User: The target is small ribosomal subunit protein uS17: MREGKRKNMSNKKVLTGIVVDAKCDKTIKVMVSRMIMHKTYKKIVKKRKNYVVHDEHNQYKCGDVVKIQEHIPISATKRWIVI

The starting antibody Fv, with heavy (HC) and light (LC) chains each numbered sequentially, is: VH: QVQLTESGPGLVAPSQSLSITCTVSGFSLTYYDIHWVRQPPGKGLEWLVVINSNGDKYYNSALKSRLSISKDNSKSQVFLKMNSLQTDDTAMYYCARLDAPDYWGQGTTLTVSS VL: DIELTQSPATLSVTPGDSVSLSCRASQSIEDELHWYQQKSHESPRLLIKYAKYLMSGIPSRFSGSGSGTDFTLSINSVETEDFGMYFCQQDRMYPYTFGGGTKLEIK

Predicted starting complex, target first:
């Protein structure tokens, strides 16, 4: 995760995730995960976040692995595009 | 294309140490985690260790005292070491990206025998 | 550590049958359960990620369901190329773990 993102001074984040919902027009949900220390379990666990992502051409489906980039809001909830 | 290839000694005596190298191509070790998984003959898969893209390492609890892992990002190589080998360490050893999509090497066989 | 228990250990079927394979986790892993196929003398191959998402190139006769602790891999109308071993795997937390496997074999 550090390479190209965390040490870069870029103001546009790029993440990799899996499409978990593609039912809406031009909109997909992409799940991105990371490993964190869980305070309660005192173990390294996976945390996930779903991103609402613009898919202009409806070209992605559930199970697809995609890269997403931070973008000026396209709608109230869509701040990411598929790239 | 993405490829992972394991190379190791094949046959070692009990109590000796194992070194296996995973050589990768088609991607950078600075962006992907590499896992080691073994499979004894006719048996299931056992996860051993991961080295994350940032260099953090996490080990199988039962094997932690005998395992070490390192990598050289510039050479695209990941190194697994295991000490104090026993006959029940006989297995196929894989390096893999356990992502979607997944990528596995073809595996390298280790036989521990006197 | 999270233990994954697969059942049955062996499933003998005729091509054309539909089957279900079970994986049970010792604690909740949400949907962080993944299914692999392994044919004789081959490396494992990911079939299903996050309990239900079918990987590209995997036939639609495969499907997955479940969350929490109980998960199922289903194969509608088994074909001859489907015979082999099936493993579930969790990545909810380190260490990652695999189930013991289910062997799908011809009756």
């Amino acid at each position: 995760m550090r390479e190209g993102k965390r040490k870069n001074m870029s103001n546009k984040k790029v993440l990799t995730g899996i499409v978990v919902d593609a039912k809406c027009d031009k909109t997909i949900k992409v799940m991105v995960s990371r490993m964190i220390m869980h305070k309660t379990y005192k173990k390294i666990v996976k945390k996930r976040k779903n991103y609402v992502v613009h898919d202009e051409h409806n070209q992605y489906k559930c199970g697809d692995v995609v890269k997403i980039q931070e973008h000026i809001p396209i709608s109230a909830t869509k701040r990411w595009i598929v790239i | 294309q993405v490829q992972l290839t394991e190379s190791g000694p094949g046959l070692v005596a009990p109590s000796q140490s194992l070194s296996i190298t995973c050589t990768v191509s088609g991607f950078s070790l600075t962006y992907y985690d590499i896992h080691w998984v073994r499979q004894p003959p006719g048996k299931g898969l056992e996860w051993l260790v991961v080295i994350n893209s940032n260099g953090d390492k996490y080990y199988n609890s039962a094997l932690k005292s005998r395992l070490s892992i390192s990598k050289d990002n510039s050479k695209s190589q990941v190194f697994l070491k295991m000490n104090s080998l026993q006959t029940d360490d006989t297995a196929m050893y894989y390096c893999a990206r356990l992502d979607a999509p997944d990528y596995w090497g073809q595996g390298t066989t280790l036989t521990v025998s006197s | 550590d999270i233990e994954l228990t697969q059942s049955p250990a062996t499933l003998s079927v005729t091509p054309g049958d539909s089957v279900s394979l079970s994986c049970r986790a010792s604690q909740s892993i949400e949907d962080e359960l993944h299914w692999y196929q392994q044919k004789s003398h081959e490396s494992p191959r990911l079939l299903i990620k996050y309990a239900k998402y079918l990987m590209s190139g995997i036939p639609s006769r495969f499907s997955g369901s479940g969350s929490g602790t109980d998960f199922t891999l289903s194969i509608n109308s088994v074909e001859t190329e489907d015979f082999g071993m099936y493993f579930c795997q969790q990545d909810r937390m380190y260490p990652y773990t695999f189930g013991g496997g289910t062997k799908l074999e011809i009756k």

Expert: All structures and binding outcomes discussed here are computed predictions, with none measured experimentally.

User: What does LC p.Tyr53Ile do?

Expert: It scores about level with the starting design, which remains the template, the best design so far on which each variant is built. Neither has a reliable placement on the target, so the role of this CDR-L2 side chain is unclear.

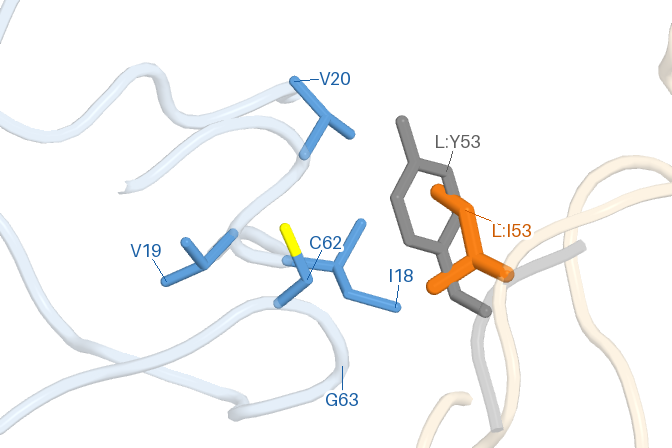
LC p.Tyr53Ile is shown with the old side chain in gray, the new one in orange, and target Ile18, Val19, Val20, Cys62 and Gly63 in blue. Dashes in these pictures mark polar contacts in a single prediction; the text counts only contacts that most of the models share.

User: And HC p.Tyr31Phe + LC p.Tyr50Phe?

Expert: The predicted effect is negative, and both tyrosines stay. Each mutation removes a hydroxyl, in CDR-H1 and CDR-L2 respectively, but the docking is too uncertain to say whether either hydroxyl has a partner.

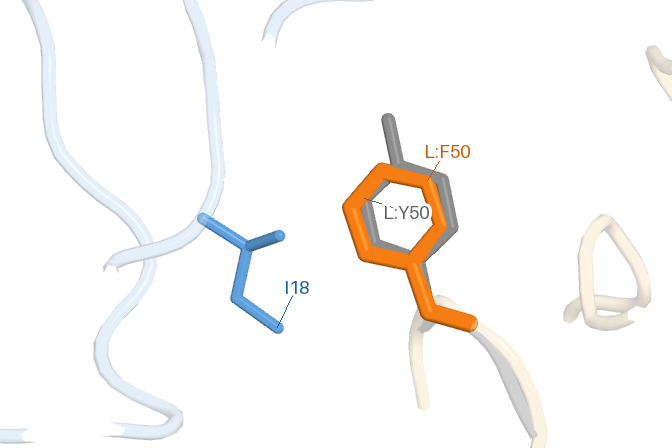
LC p.Tyr50Phe appears near target Ile18, with the old binder overlaid on the new pose.

User: How does HC p.Tyr58Met fare?

Expert: It scores below the template and is dropped. A flexible side chain replaces an aromatic ring in CDR-H2, with no trustworthy contacts before or after to explain the decline.

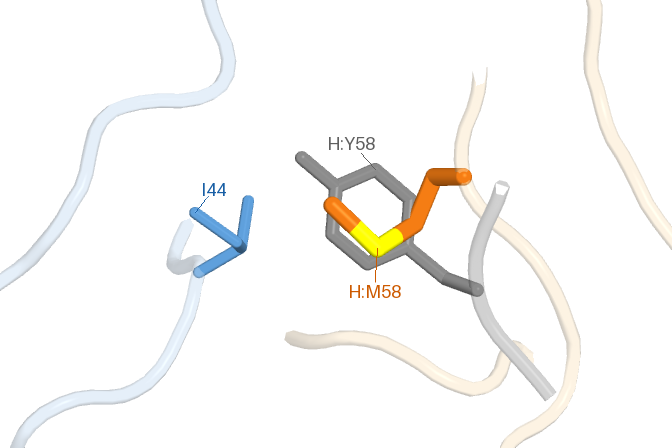
HC p.Tyr58Met is shown beside target Ile44.

User: What about LC p.Leu54Lys + LC p.Arg92Gly?

Expert: This variant is predicted to bind more weakly, so the template stands. It adds a positive charge to CDR-L2 and removes one from CDR-L3. The binding mode remains unresolved, and the two effects cannot be separated.

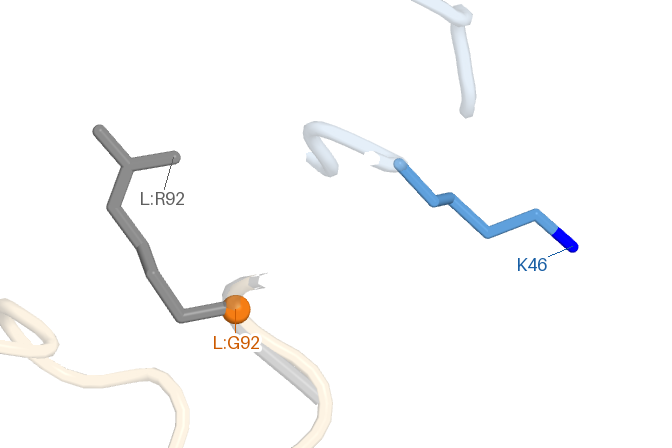
LC p.Arg92Gly appears near target Lys46, with the old binder overlaid on the new pose.

User: What happens with HC p.Pro101Arg?

Expert: It is expected to enhance affinity and becomes the template. The antibody now adopts a well-defined position, with the new CDR-H3 arginine resting against target Val65. No salt bridge appears for it, so the benefit may come from the hydrocarbon part of its side chain meeting the valine, or from releasing proline's restraint on the loop.

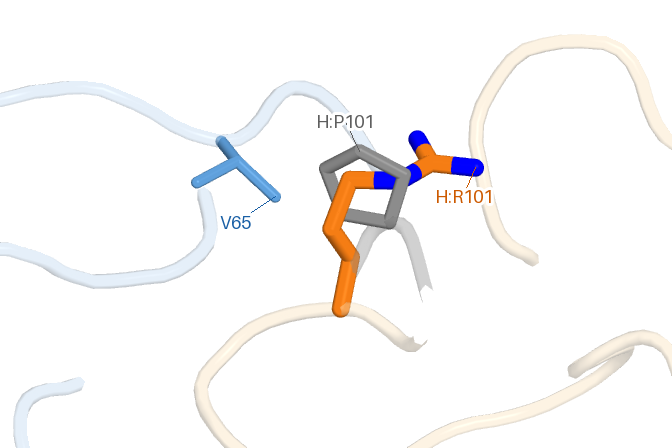
HC p.Pro101Arg is shown with target Val65.

User: And HC p.Ala100Arg, next door?

Expert: That is expected to reduce affinity, so alanine is kept. HC Ala100 lies against target Gly17 and Val65, whereas the arginine variant has no dependable placement. A long, charged side chain may be hard to accommodate so near the target's strands.

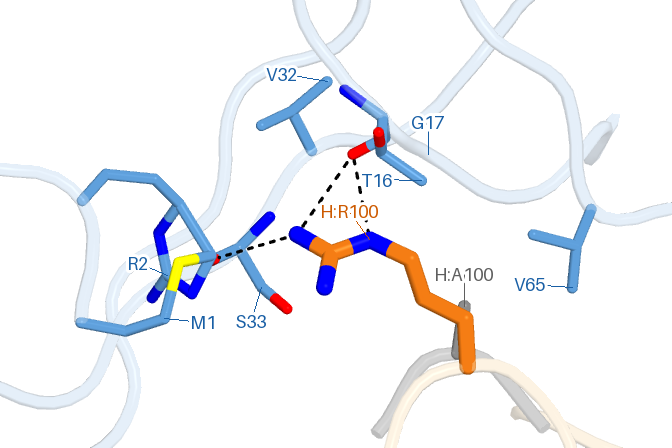
HC p.Ala100Arg is drawn among target residues including Thr16, Gly17 and Val65.

User: How about HC p.Ala100Leu + LC p.Tyr94Phe?

Expert: The pair scores below the template and is set aside. In the template, HC Ala100 meets target Gly17 and Val65, while LC Tyr94 in CDR-L3 contacts target Met35 and Ile44 and shares a backbone hydrogen bond with the latter. The variant's docking is uncertain. Leucine's branched bulk or the missing tyrosine hydroxyl could be responsible.

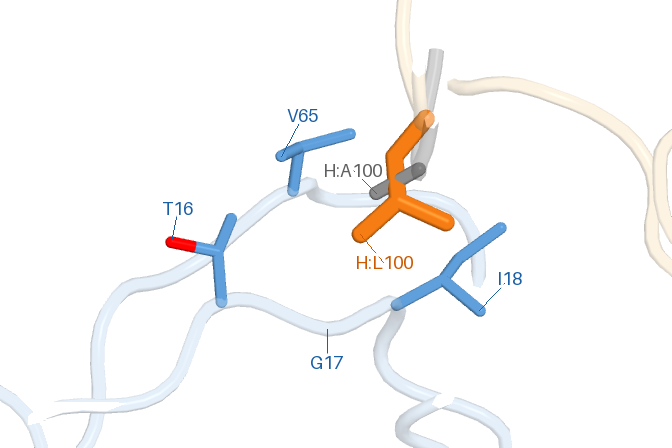
HC p.Ala100Leu is shown with target Thr16, Gly17, Ile18 and Val65.

User: What does LC p.Arg92Asn give?

Expert: Its predicted effect is negative, leaving the template unchanged. LC Arg92 hydrogen-bonds to the backbone of target Lys46 through both its main chain and its side chain. With asparagine the complex is poorly defined, perhaps because a short polar residue supports this stretch of CDR-L3 less well.

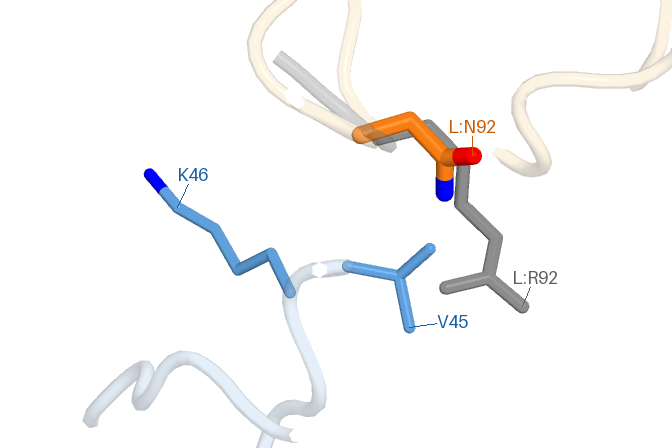
LC p.Arg92Asn appears beside target Val45 and Lys46.

User: And LC p.Leu54Tyr?

Expert: Predicted binding is essentially unchanged, and leucine stays. It only grazes target Cys62 and Gly63, and tyrosine merely brushes Gly63. Elsewhere, HC Tyr32 gains a hydrogen bond to target Thr16 while LC Lys49 loses contact with target Ile18, changes that may offset each other.

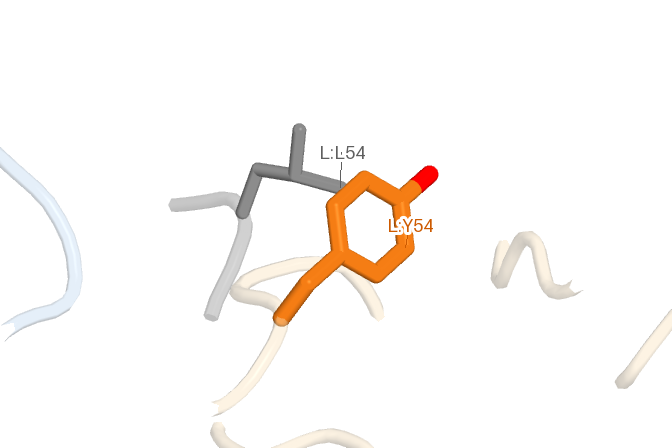
LC p.Leu54Tyr is shown with no target residue near enough to draw.

User: What comes of LC p.Tyr53Pro?

Expert: It scores about the same as the template and is not adopted. Tyrosine leans on target Val20, while proline makes no consistent target contact. The antibody shifts: HC Tyr32 meets target Val65 as HC Ala100 and Arg101 leave it, LC Met93 reaches target Lys43, and LC Lys49 leaves target Ile18. These exchanges seem to balance.

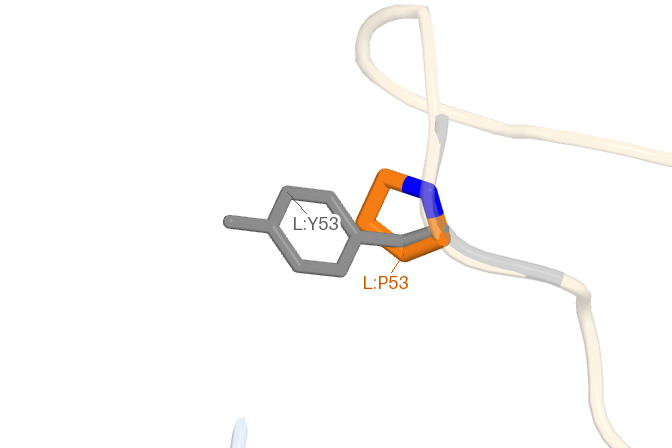
LC p.Tyr53Pro is shown with the old binder overlaid on the new pose and no target residue within drawing range.

User: How does LC p.Asp91Val compare?

Expert: It is predicted to bind more weakly and is discarded. This CDR-L3 aspartate sits against target Lys46 and forms a salt bridge with it. Valine cannot pair with that charge, which plausibly explains why the variant lacks a reliable binding mode.

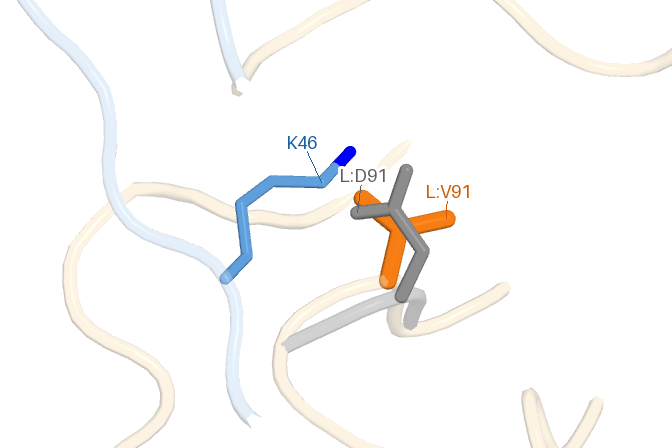
LC p.Asp91Val is overlaid on the earlier design's pose beside target Lys46.

User: What about LC p.Ser56Phe?

Expert: The mutation is expected to reduce affinity, so serine remains. From CDR-L2, it makes a backbone hydrogen bond with target Gly63 and both touches and hydrogen-bonds to target Asp64. Phenylalanine leaves the docking uncertain, and its large nonpolar ring probably suits this polar spot poorly.

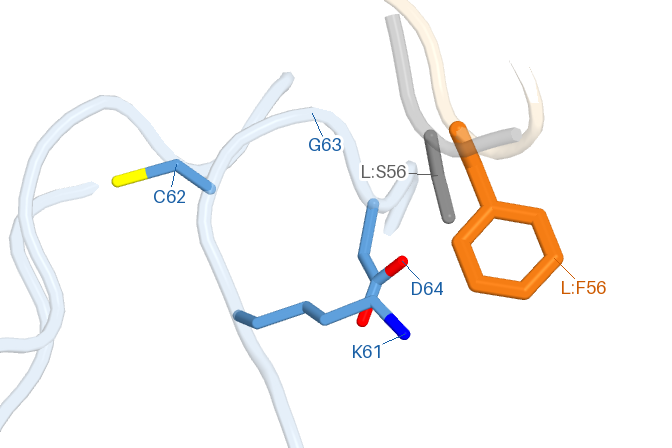
LC p.Ser56Phe is overlaid on the earlier design's pose near target Lys61, Cys62, Gly63 and Asp64.

User: And HC p.Tyr58Met + LC p.Arg92Trp?

Expert: Together they score below the template, and neither is kept. HC Tyr58 contacts target Ile44 and LC Arg92 bonds to the backbone of target Lys46, but the variant cannot be placed with confidence. The methionine is also unfavorable alone in the starting design, so tryptophan need not be the cause.

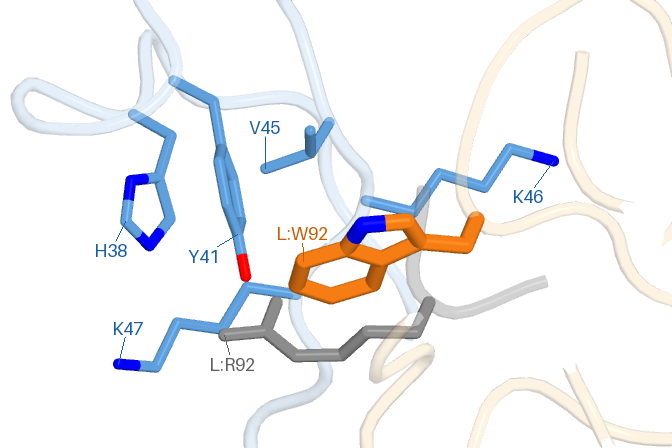
LC p.Arg92Trp is drawn with target His38, Tyr41, Val45, Lys46 and Lys47.

User: What is the effect of LC p.Tyr53Val?

Expert: The predicted effect is neutral, and the template holds. Tyrosine's contact with target Val20 gives way to glancing approaches to target Ile18, Val19, Val20 and Gly63. Since isoleucine, proline and valine all make little difference here, the ring appears dispensable.

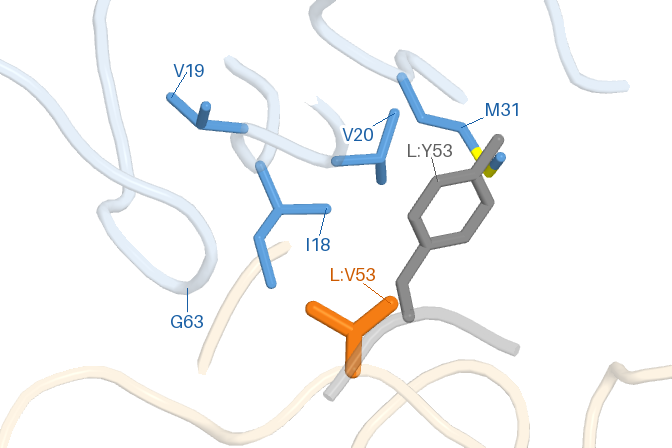
LC p.Tyr53Val appears with target Ile18, Val19, Val20, Met31 and Gly63.

User: And HC p.Tyr58Phe?

Expert: It scores on a par with the template, so tyrosine stays. Either ring rests on target Ile44. Taken with the methionine result, this suggests that the aromatic ring matters more than its hydroxyl.

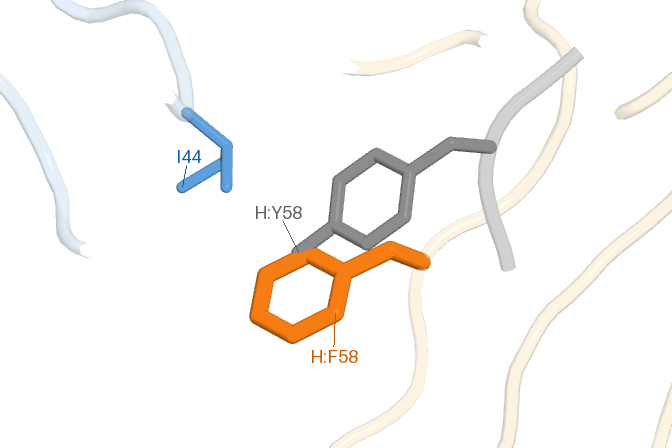
HC p.Tyr58Phe is shown next to target Ile44.

User: How does HC p.Ala100Asn turn out?

Expert: This variant is predicted to bind more tightly and is the new template. Asparagine preserves alanine's contacts with target Gly17 and Val65, and adds hydrogen bonds to target Glu3 and the backbone of target Thr16. HC Tyr32 also reaches that glutamate, although HC Asp99 brings a like charge close to it. A compact amide seems able to use polar partners where larger side chains may not fit.

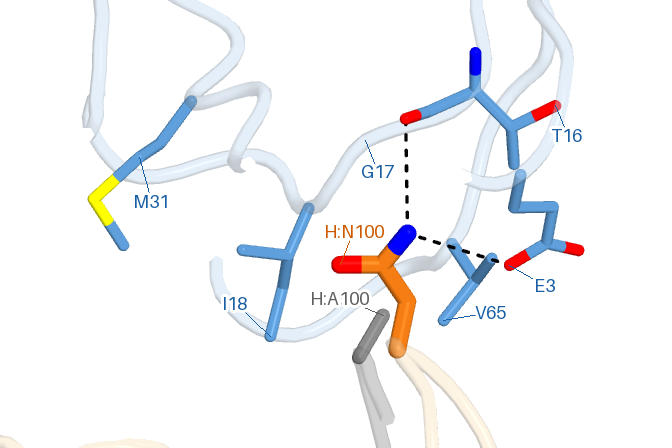
HC p.Ala100Asn is drawn among target residues including Glu3, Thr16, Gly17 and Val65.

User: What does LC p.Glu32Val do?

Expert: It scores far above the template and is carried forward. The CDR-L1 glutamate contacts and forms salt bridges with target Lys46 and Arg48, whereas valine simply lies against Lys46. LC Tyr50 trades its hydrogen bond to that lysine for packing against it, and gains a hydrogen bond to target Ser33. HC Asn100 picks up target Ile18 but loses its bond to target Glu3, and HC Asp99 is no longer close to that like charge.

Exposed salt bridges often contribute little, because their charges must shed water to pair. With LC Glu30, Asp31 and Asp91 already supplying negative charge, a nonpolar residue against the lysine's hydrocarbon stem may be worth more than another acid.

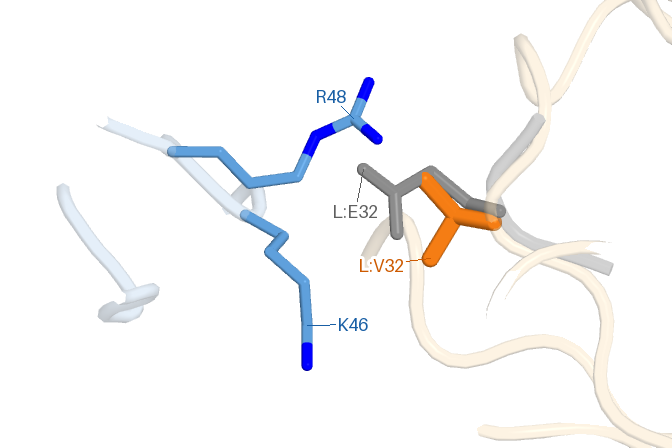
LC p.Glu32Val is shown with target Lys46 and Arg48.

User: And HC p.Asn52Trp + LC p.Arg92Leu?

Expert: The predicted effect is positive, and both mutations enter the template. In CDR-H2, asparagine has no lasting target contact, while tryptophan covers target Met35 and Ile44. LC Leu92 retains the main-chain hydrogen bond to target Lys46, arginine's only contact at this stage, and LC Tyr53 gains contact with target Cys62. A large ring on a hydrophobic patch is a plausible source of the gain, but neither mutation is tested alone.

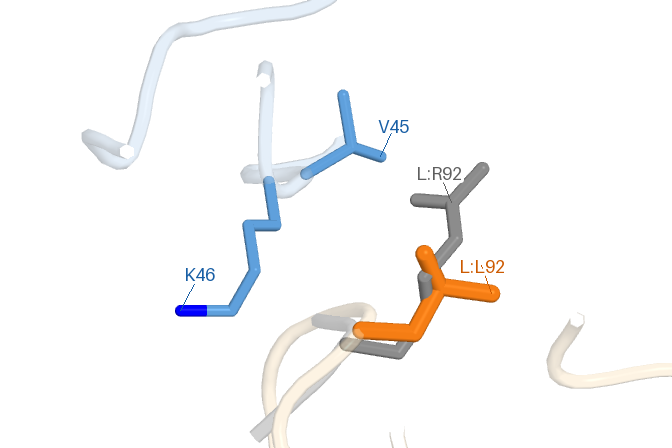
LC p.Arg92Leu appears beside target Val45 and Lys46.

User: Which design is best overall?

Expert: The one carrying HC p.Asn52Trp + HC p.Ala100Asn + HC p.Pro101Arg + LC p.Glu32Val + LC p.Arg92Leu. It scores far above the starting design and has a confidently modelled interface.

Its sequence is: VH: QVQLTESGPGLVAPSQSLSITCTVSGFSLTYYDIHWVRQPPGKGLEWLVVIWSNGDKYYNSALKSRLSISKDNSKSQVFLKMNSLQTDDTAMYYCARLDNRDYWGQGTTLTVSS VL: DIELTQSPATLSVTPGDSVSLSCRASQSIEDVLHWYQQKSHESPRLLIKYAKYLMSGIPSRFSGSGSGTDFTLSINSVETEDFGMYFCQQDLMYPYTFGGGTKLEIK

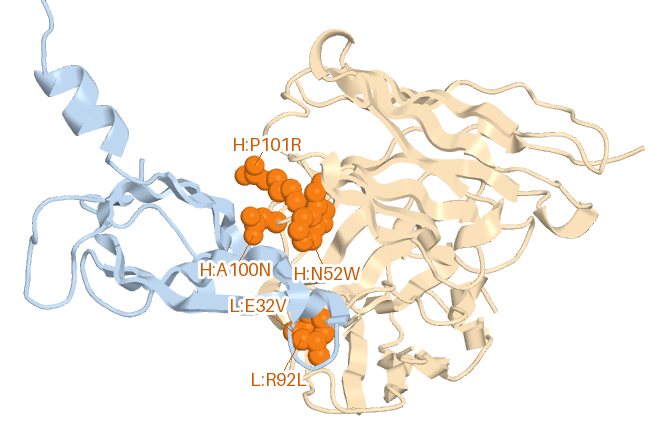
The whole final complex shows the target in pale blue, the binder in pale orange, and side chains that differ from the start as orange spheres.

User: What does this target want from a binder?

Expert: The predictions favor nonpolar cover for its exposed strands, supported by backbone hydrogen bonds and selectively placed acids. Target Met35 and Ile44 take aromatic rings from HC Trp52 and LC Tyr94, with tyrosine or phenylalanine at HC position 58 also meeting Ile44. LC Leu92 and Tyr94 pair with the backbone of target Lys46 and Ile44, while LC Met93 contacts Val45 between them. LC Tyr50 spans target Ile18, Met31, Lys46 and Arg48.

For the basic residues, the favored arrangement has LC Asp91 paired with target Lys46, LC Glu30 and Asp31 paired with target Arg48, and a small hydrophobic residue, valine, at LC position 32. Near target Thr16, Gly17 and Val65, it has a compact polar asparagine at HC position 100, followed by arginine in place of proline.

The predictions argue against removing the acid at LC position 91, putting a bulky ring at LC position 56, and using arginine at HC position 100, methionine at HC position 58 or asparagine at LC position 92. LC positions 53 and 54 tolerate the single mutations tried, with no predicted gain.